# A helical minibinder on the surface of MraZ

The starting design is a three-helix minibinder of 63 residues, set against the bacterial transcriptional regulator MraZ. All structures and outcomes here are predictions, with no measured affinities behind them.

Target sequence: MASFKGTYVYTLDPKNRFNIPAKMRNAFIPEDHDGVVLTRGFDQCIYVYSMTEWKKLEEKFRTLSIMDGNTRKLIRLISGNAHEYDLDKQGRVVIPHTLLGFAQIEKEILIIGMLNWIEVWNPKIYEEVHRNFDLEKTAEKMVSF

Starting binder sequence: MTPAERLEKAETYQQAIGFLLVGGERDFAREMYEEFLEEFRKSLKSDPAVQEVARRIERMLSR

Predicted starting complex, target first:
Amino acid sequence: MASFKGTYVYTLDPKNRFNIPAKMRNAFIPEDHDGVVLTRGFDQCIYVYSMTEWKKLEEKFRTLSIMDGNTRKLIRLISGNAHEYDLDKQGRVVIPHTLLGFAQIEKEILIIGMLNWIEVWNPKIYEEVHRNFDLEKTAEKMVSF
Amino acid sequence: MTPAERLEKAETYQQAIGFLLVGGERDFAREMYEEFLEEFRKSLKSDPAVQEVARRIERMLSR
């Protein structure tokens, strides 16, 4: 089971590649075959999974209680959102232009371990999302009184 | 089902709903949330971790 931890600031190279941080690369296993899956995140960010973690996620989705046909629709959407790549010998992965556009990434990126996956953000958008989240949590606590 | 397995399944619903929303499938995301609410009905009354998952899903759906 992968355990991706830590927060890193990197700059994309001219080919829109970044290195998976060494401590996160240590969580890859031979069964990953240096494969990764990139997807759009719910927030304007990119999710990165090792191949084995991606397969575990797919298995978990198959266990959900959903109506006939909904599992097939979910799988179809996942397949259309998934971008499979290999890490190169230096542990780099390219970010395709469609994901760069979605995440509004120019050059600077924030890389965050989320235990079972990795998130890649525009740092400005990350700050905006977390600033708004903190305000919402504070208001919810005050209202819950 | 253990509390840890229950939380994991609740979080799996959250992730699936996220994929549906990113894919533009808001009606299906809401339908899946209705299934979540029914499956976790008891836990939503007593388990703070599952309650937090529900709050996260509701924030996702409100956007």

Helix 1 makes most of the contacts. Its Thr12, Gln15 and Ala16 lie against the target's Phe61, and its Phe19 sits among the target's Thr39, Trp54, Leu57, Phe61 and Ile78. Helix 2 covers the target's Leu64, Ile66 and Lys73, while helix 3 and the tail reach the target's Phe42, Asp43 and Glu140. Mutations always refer to the binder, and each trial is built on, and compared with, the best design so far.

## The face around the target's Ile66 and Leu77

Trial 1 is E8Y/F28I/M32S/R63Y, in summary a large predicted setback. No reliable pose emerges. The binder's Glu8 and Arg63 had formed salt bridges with the target's Lys60 and Asp43, which neutral tyrosines cannot replace. The smaller Ile28 and Ser32 also offer less surface to the patch around the target's Ile66 and Lys73. Any of these changes could contribute.

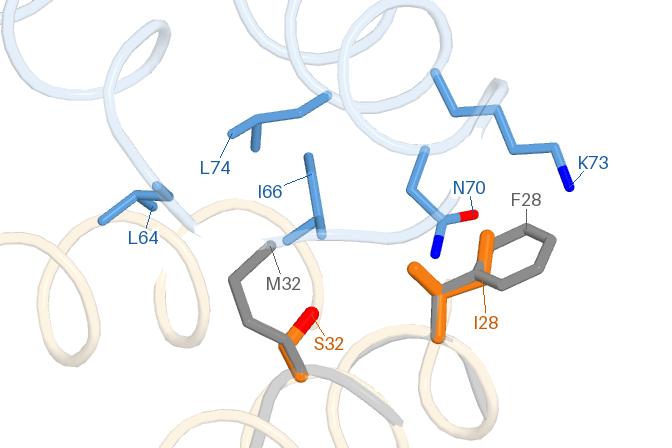
F28I and M32S overlaid on the earlier pose near the target's Ile66 and Lys73, with old side chains gray, new ones orange and target residues blue. Each close-up shows one of several predicted models, with close polar atoms joined by dashes; the text goes by what most predictions agree on, which may be fewer bonds.

Consider trial 2, L20M/E35S, which is predicted to help binding. The binder's Met20 keeps the contact with the target's Leu77 but gives up Leu74. Ser35 rests against the target's Ile66, whereas Glu35 only grazed Ser65 and Met67. The binder's Phe28 also reaches Ile66, and its Glu25 gains a salt bridge with the target's Lys73, although a hydrogen bond to Ser65 is lost. Helix 2 may settle better without a long acidic side chain beside this nonpolar patch. Both mutations are kept.

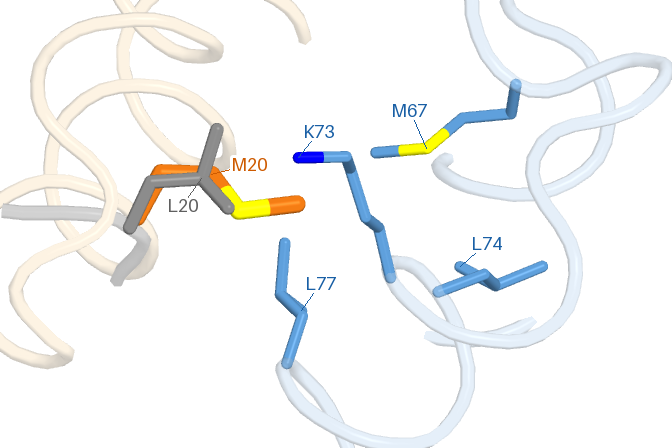
L20M beside the target's Met67, Leu74 and Leu77.

## The target's Lys60, Phe61 and Phe42 loop

The verdict on trial 3, E8L/L21V/M32Q/M60G, is sharply reduced predicted binding, with no dependable pose. The binder's Leu8 cannot pair with the target's Lys60, and Gln32 brings a polar amide to the target's Ile66 and Met67. Val21 and Gly60 trim or remove side chains that had touched the target's Phe42.

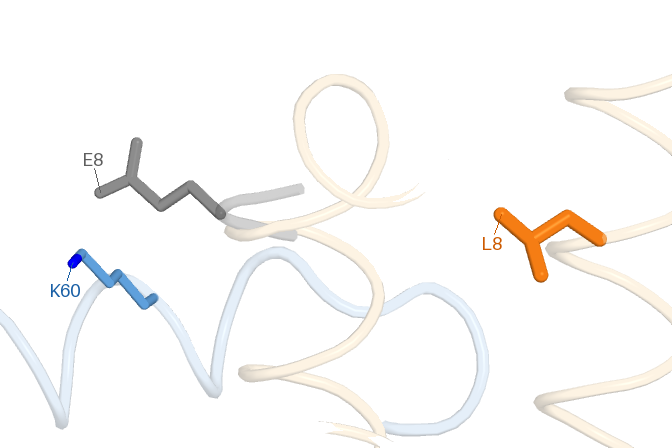
E8L overlaid on the earlier pose beside the target's Lys60.

Trial 4, T12P/G18E/L21I/R59T, is a probable severe impairment, and the model cannot place the binder with confidence. The binder's Thr12 had contacted the target's Lys60, Phe61 and Leu64. Proline lacks the backbone NH that a helix needs, so it may distort this stretch. Glu18 also introduces a charge next to the target's Phe42.

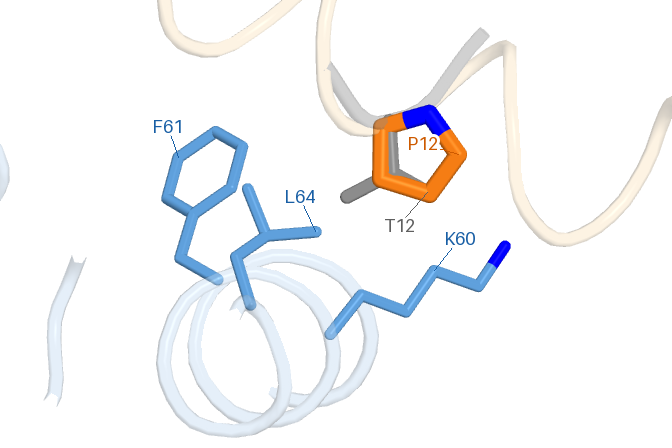
T12P overlaid on the earlier pose near the target's Lys60, Phe61 and Leu64.

Trial 5, Q15M/V22N/M32V, amounts to a predicted improvement. The binder's Val22 had simply leaned on the target's Arg40 and Phe42, whereas Asn22 hydrogen-bonds to the backbone of Arg40 and Gly41. An amide suits a loop with exposed peptide groups. Met15 retains the target's Leu57 and Phe61 and adds Phe42, which the binder's Phe19 now touches too, while its Leu21 and Arg63 stop packing there. Val32 keeps the target's Ile66 but loses Met67. All three mutations carry forward, their separate contributions unknown.

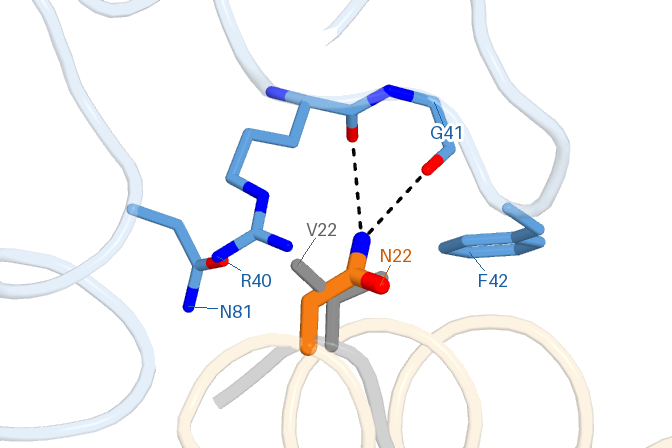
V22N beside the target's Arg40, Gly41 and Phe42.

Next is trial 6, N22D/E25R, which is expected to hurt binding badly and yields no trustworthy pose. Unlike asparagine, the binder's Asp22 cannot donate a side-chain hydrogen bond to a backbone carbonyl. Glu25 had paired with the target's Lys73 and Arg76, and arginine would probably be repelled by both.

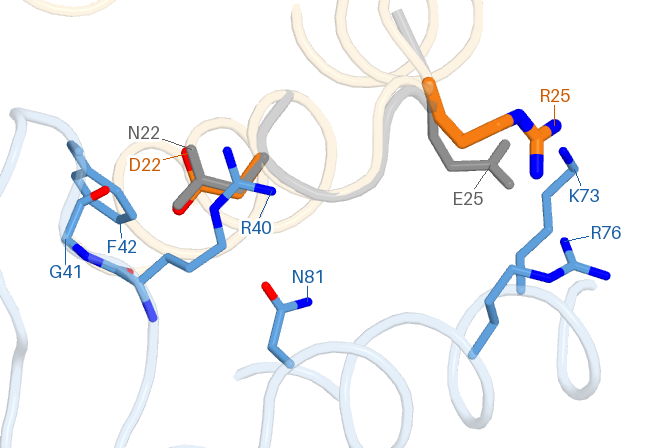
N22D and E25R overlaid on the earlier pose near the target's Arg40, Gly41, Lys73 and Arg76.

## The target's aromatic pocket and its rim

For trial 7, Y13A/F19A/E25Y, the computed verdict is much weaker binding, without a settled pose. The binder's Phe19 had filled a pocket lined by the target's Phe42, Tyr49, Trp54, Phe61 and Leu77, and alanine would leave it largely empty. Ala13 also removes the ring that lay on the target's Leu64, and Tyr25 forfeits the salt bridges to Lys73 and Arg76.

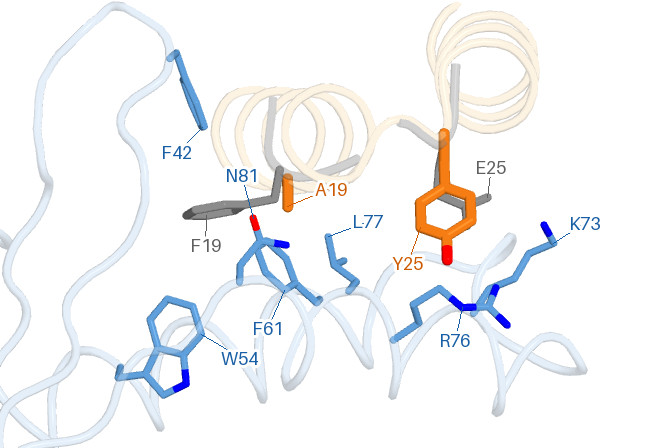
F19A and E25Y overlaid on the earlier pose near the target's Trp54, Phe61, Lys73 and Arg76.

In trial 8, G18W/M20D, a major impairment is likely, and no credible complex is found. The binder's Gly18 only brushed the target's Phe42, but there may be little room for tryptophan. Asp20 puts a charge where methionine had met the target's nonpolar Met67 and Leu77.

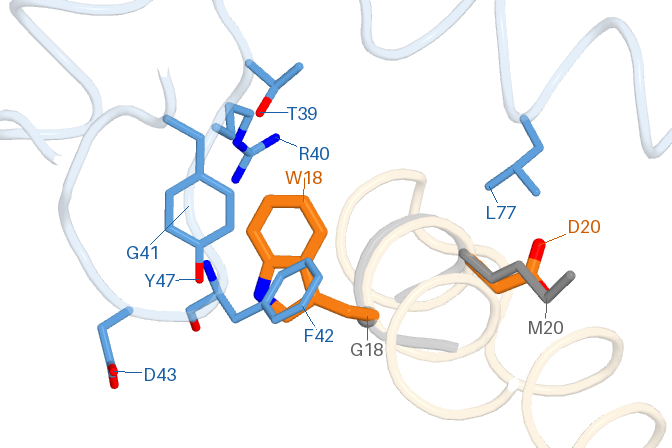
G18W and M20D overlaid on the earlier pose near the target's Phe42 and Leu77.

Trial 9, E8D/Q14E/Y33F/M60L, sums up as a predicted improvement. The binder's shorter Asp8 preserves the salt bridge with the target's Lys60, and Leu60 takes over methionine's contact with the target's Phe42. Glu14 only skims that ring, as glutamine did, and position 33 still has no lasting target contact. The binder's Phe19 trades the target's Leu57 for Tyr47. These small shifts do not clearly explain the gain. All four mutations are retained.

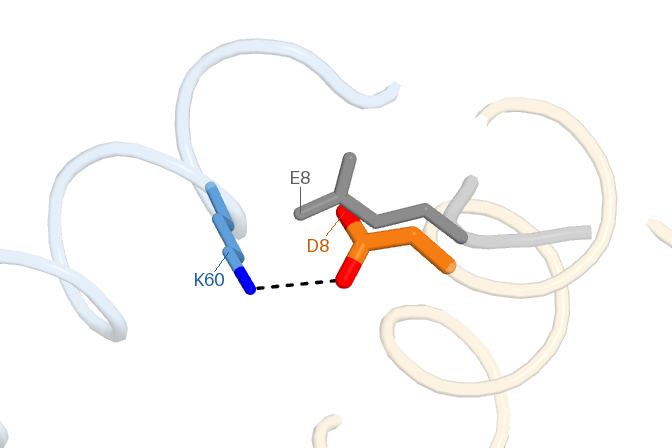
E8D beside the target's Lys60.

Now take trial 10, E14L/G18S/A54T, which is modelled to hurt binding. The binder's Leu14 makes fuller contact with the target's Phe42, and Ser18 still only grazes it. Thr54 loses alanine's contact with the target's Phe145. Meanwhile the binder's Phe19 parts from the target's Phe42, Tyr47 and Tyr49, suggesting that a gain at the rim does not repay poorer seating in the pocket.

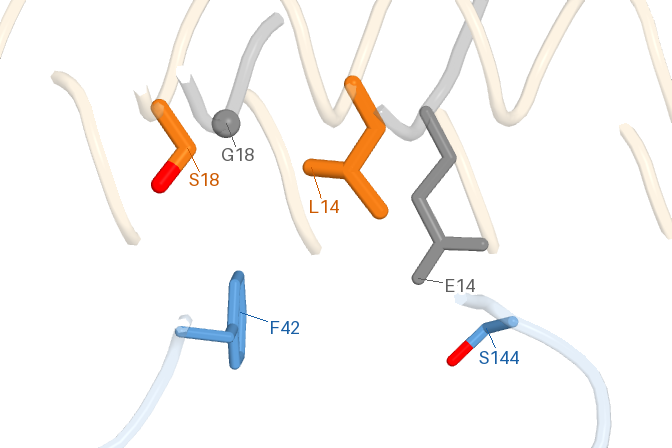
E14L and G18S near the target's Phe42 and Ser144.

The prediction for trial 11, F19L/R63H, is greatly reduced binding, with the pose left uncertain. Leucine is hydrophobic, but it lacks the broad ring with which the binder's Phe19 met the pocket's aromatic walls. The shorter, mostly neutral His63 is also a poor substitute for the arginine that paired with the target's Asp43 and hydrogen-bonded to the Phe42 backbone.

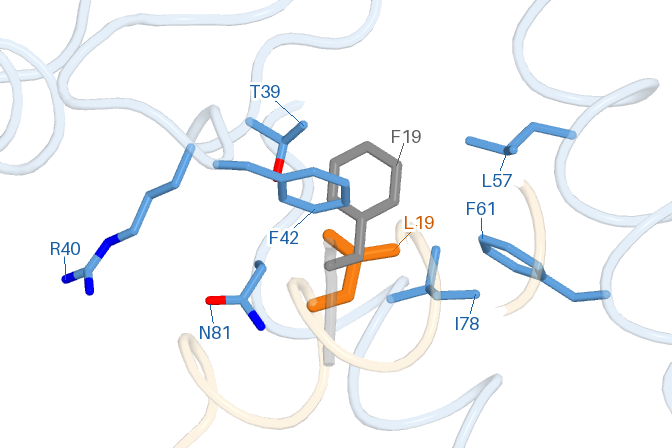
F19L among the target's Thr39, Phe42, Leu57 and Phe61.

Trial 12, Y13I/N22T/E58V, is a probable impairment. The binder's Ile13 keeps the target's Leu64 and adds Ile66, while Val58 loses the target's Phe145. Thr22 touches the target's Phe42 but does not reproduce asparagine's backbone hydrogen bonds. The binder's Phe19 exchanges the target's Tyr47, Tyr49 and Leu77 for Leu57 and Ile78, so Asn22 may have been helping to position helix 1.

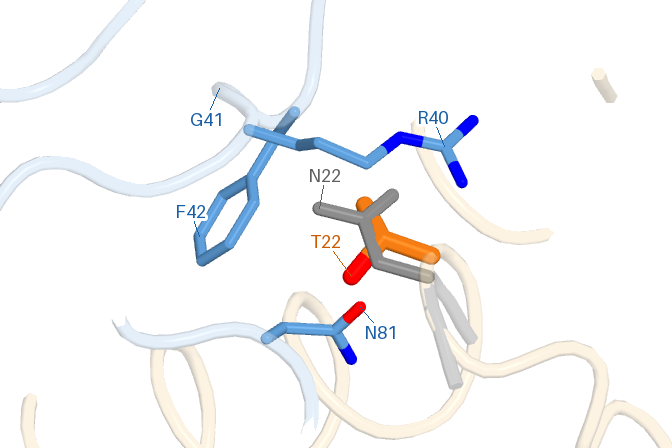
N22T beside the target's Arg40, Gly41 and Phe42.

## The target's charged edges and C-terminal stretch

Trial 13, M15I/E25F/R59K/R63M, comes out as a large computed setback. The binder's Ile15 touches the same target residues as methionine did. However, Phe25, Lys59 and Met63 lose salt bridges to the target's Arg76, Glu140 and Asp43 respectively, and the binder's Phe19 loses the target's Tyr47 and Asn81. The missing ion pairs are a plausible cause. Lysine keeps the charge at position 59 but not the contact, so reach may matter too.

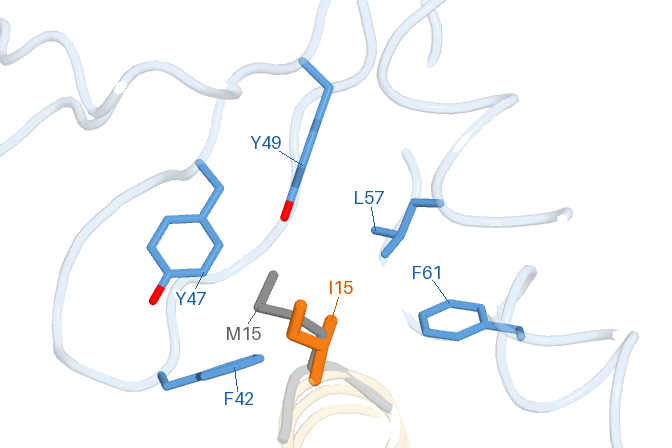
M15I among the target's Phe42, Leu57 and Phe61.

Turn to trial 14, E14D/Q51N/E52L, which is expected to hurt binding. The binder's Asn51, replacing a residue that hardly met the target, contacts the target's Met142 and hydrogen-bonds to the Val143 backbone. Leu52 newly reaches the target's Thr138, and Asp14 stays marginal. The binder's Phe19 swaps the target's Tyr47 for Leu57, but the contacts otherwise do little to explain the decline.

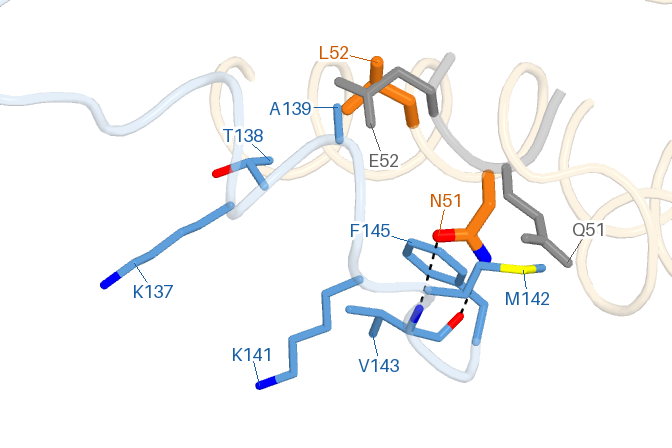
Q51N and E52L near the target's Thr138, Met142 and Val143.

## Across the target's hydrophobic surface

On trial 15, E14M/A16M/F19L/R63T, the modelled verdict is far weaker binding, with no convincing pose. The binder again gives up both the Phe19 ring and the Arg63 charge. Met16 may also crowd the target's Phe61, against which alanine had fitted.

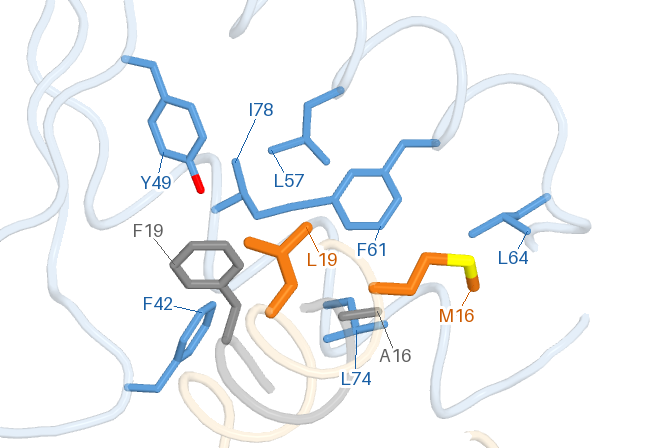
F19L and A16M near the target's Phe42, Phe61 and Leu74.

Trial 16, M15Q/G18M/N22A/F28L, is a probable heavy impairment, and the binder shifts on the target. Its Gln15 retains only the target's Leu57, Ala22 loses the hydrogen bonds to the target's loop, and Leu28 no longer reaches the target's Ile66 or Met67. The binder's Met18 does pack against the target's Phe42, but Phe19 loses that residue along with Tyr47 and Tyr49. Added bulk at position 18 may be displacing the helix.

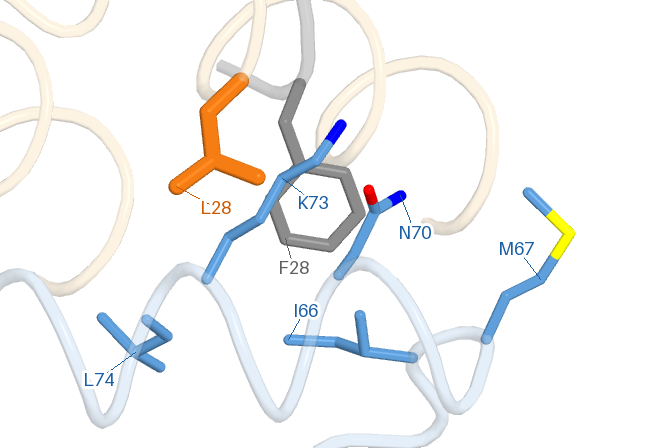
F28L near the target's Ile66, Met67, Asn70 and Lys73.

Trial 17, D8Y/A16F, is in sum a large predicted setback, with no well-defined pose. The binder's Tyr8 removes the charge that paired with the target's Lys60. Phe16 puts a ring where only a methyl group had faced the target's Phe61, and may keep the helix from lying close.

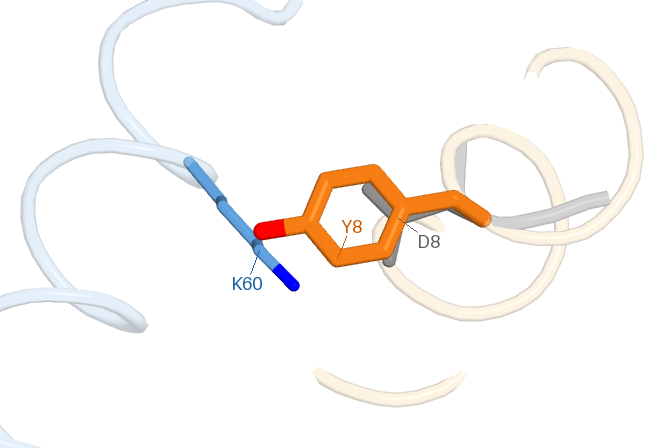
D8Y overlaid on the earlier pose beside the target's Lys60.

Consider trial 18, E31G/E52I/L60I, which is predicted to hurt binding greatly. The binder's Ile60 still contacts the target's Phe42, Gly31 loses only a glancing contact with the target's Ile66, and position 52 stays clear of the target. The binder's Phe19 again trades the target's Tyr47 for Leu57. The contacts hardly account for so large a drop. Glycine and β-branched isoleucine both favor helices less than the residues they replace, so the cost may lie in the binder's fold.

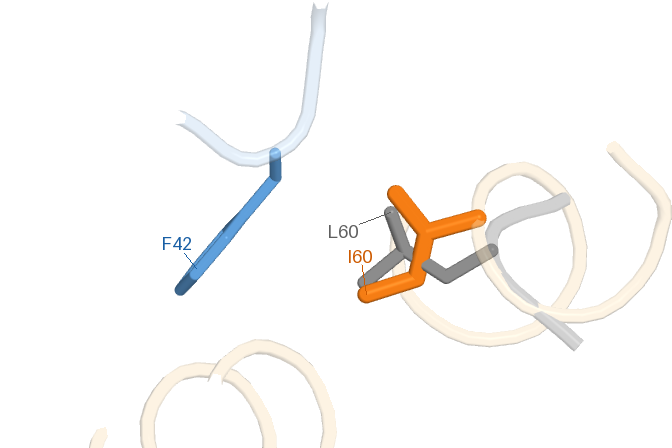
L60I beside the target's Phe42.

## What MraZ asks of a binder

The best design overall comes from trial 9 and carries E8D/Q14E/Q15M/L20M/V22N/M32V/Y33F/E35S/M60L. Its interface is modelled with confidence, and its predicted binding is far better than that of the start.

Final binder sequence: MTPAERLDKAETYEMAIGFMLNGGERDFAREVFESFLEEFRKSLKSDPAVQEVARRIERLLSR

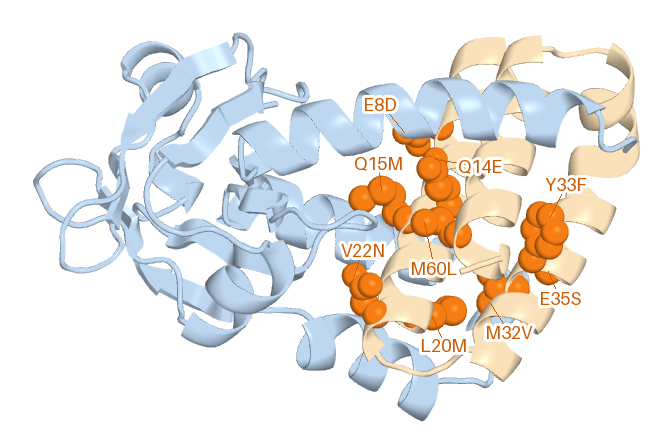
The final complex, with the target pale blue, the binder pale orange and side chains that differ from the start as orange spheres.

Every trial changes several residues, so preferences at single positions remain inferences. The predictions favor a hydrophobic center built on the binder's Phe19, seated among the target's Phe42, Tyr47, Tyr49, Trp54 and Phe61. Around it they favor flexible methionines at binder positions 15 and 20, a small Ala16, Gly18, and leucine at 60 against the target's Phe42. The binder's Thr12 and Tyr13 cover the target's Leu64, and its Phe28, Val32 and Ser35 cover the target's Ile66.

At the edges, the predictions favor matched polar groups. The binder's Asn22 bonds to the backbone of the target's Arg40 and Gly41. Acids at binder positions 8 and 25 pair with the target's Lys60 and Arg76, and arginines at 59 and 63 pair with its Glu140 and Asp43.

The models argue against shrinking the binder's Phe19, enlarging its positions 16 or 18, putting a charge at 20, removing the paired charges, or introducing proline or new glycines into the helices. Extra contacts at the periphery appear to be worth little when the central ring loses its aromatic neighbors.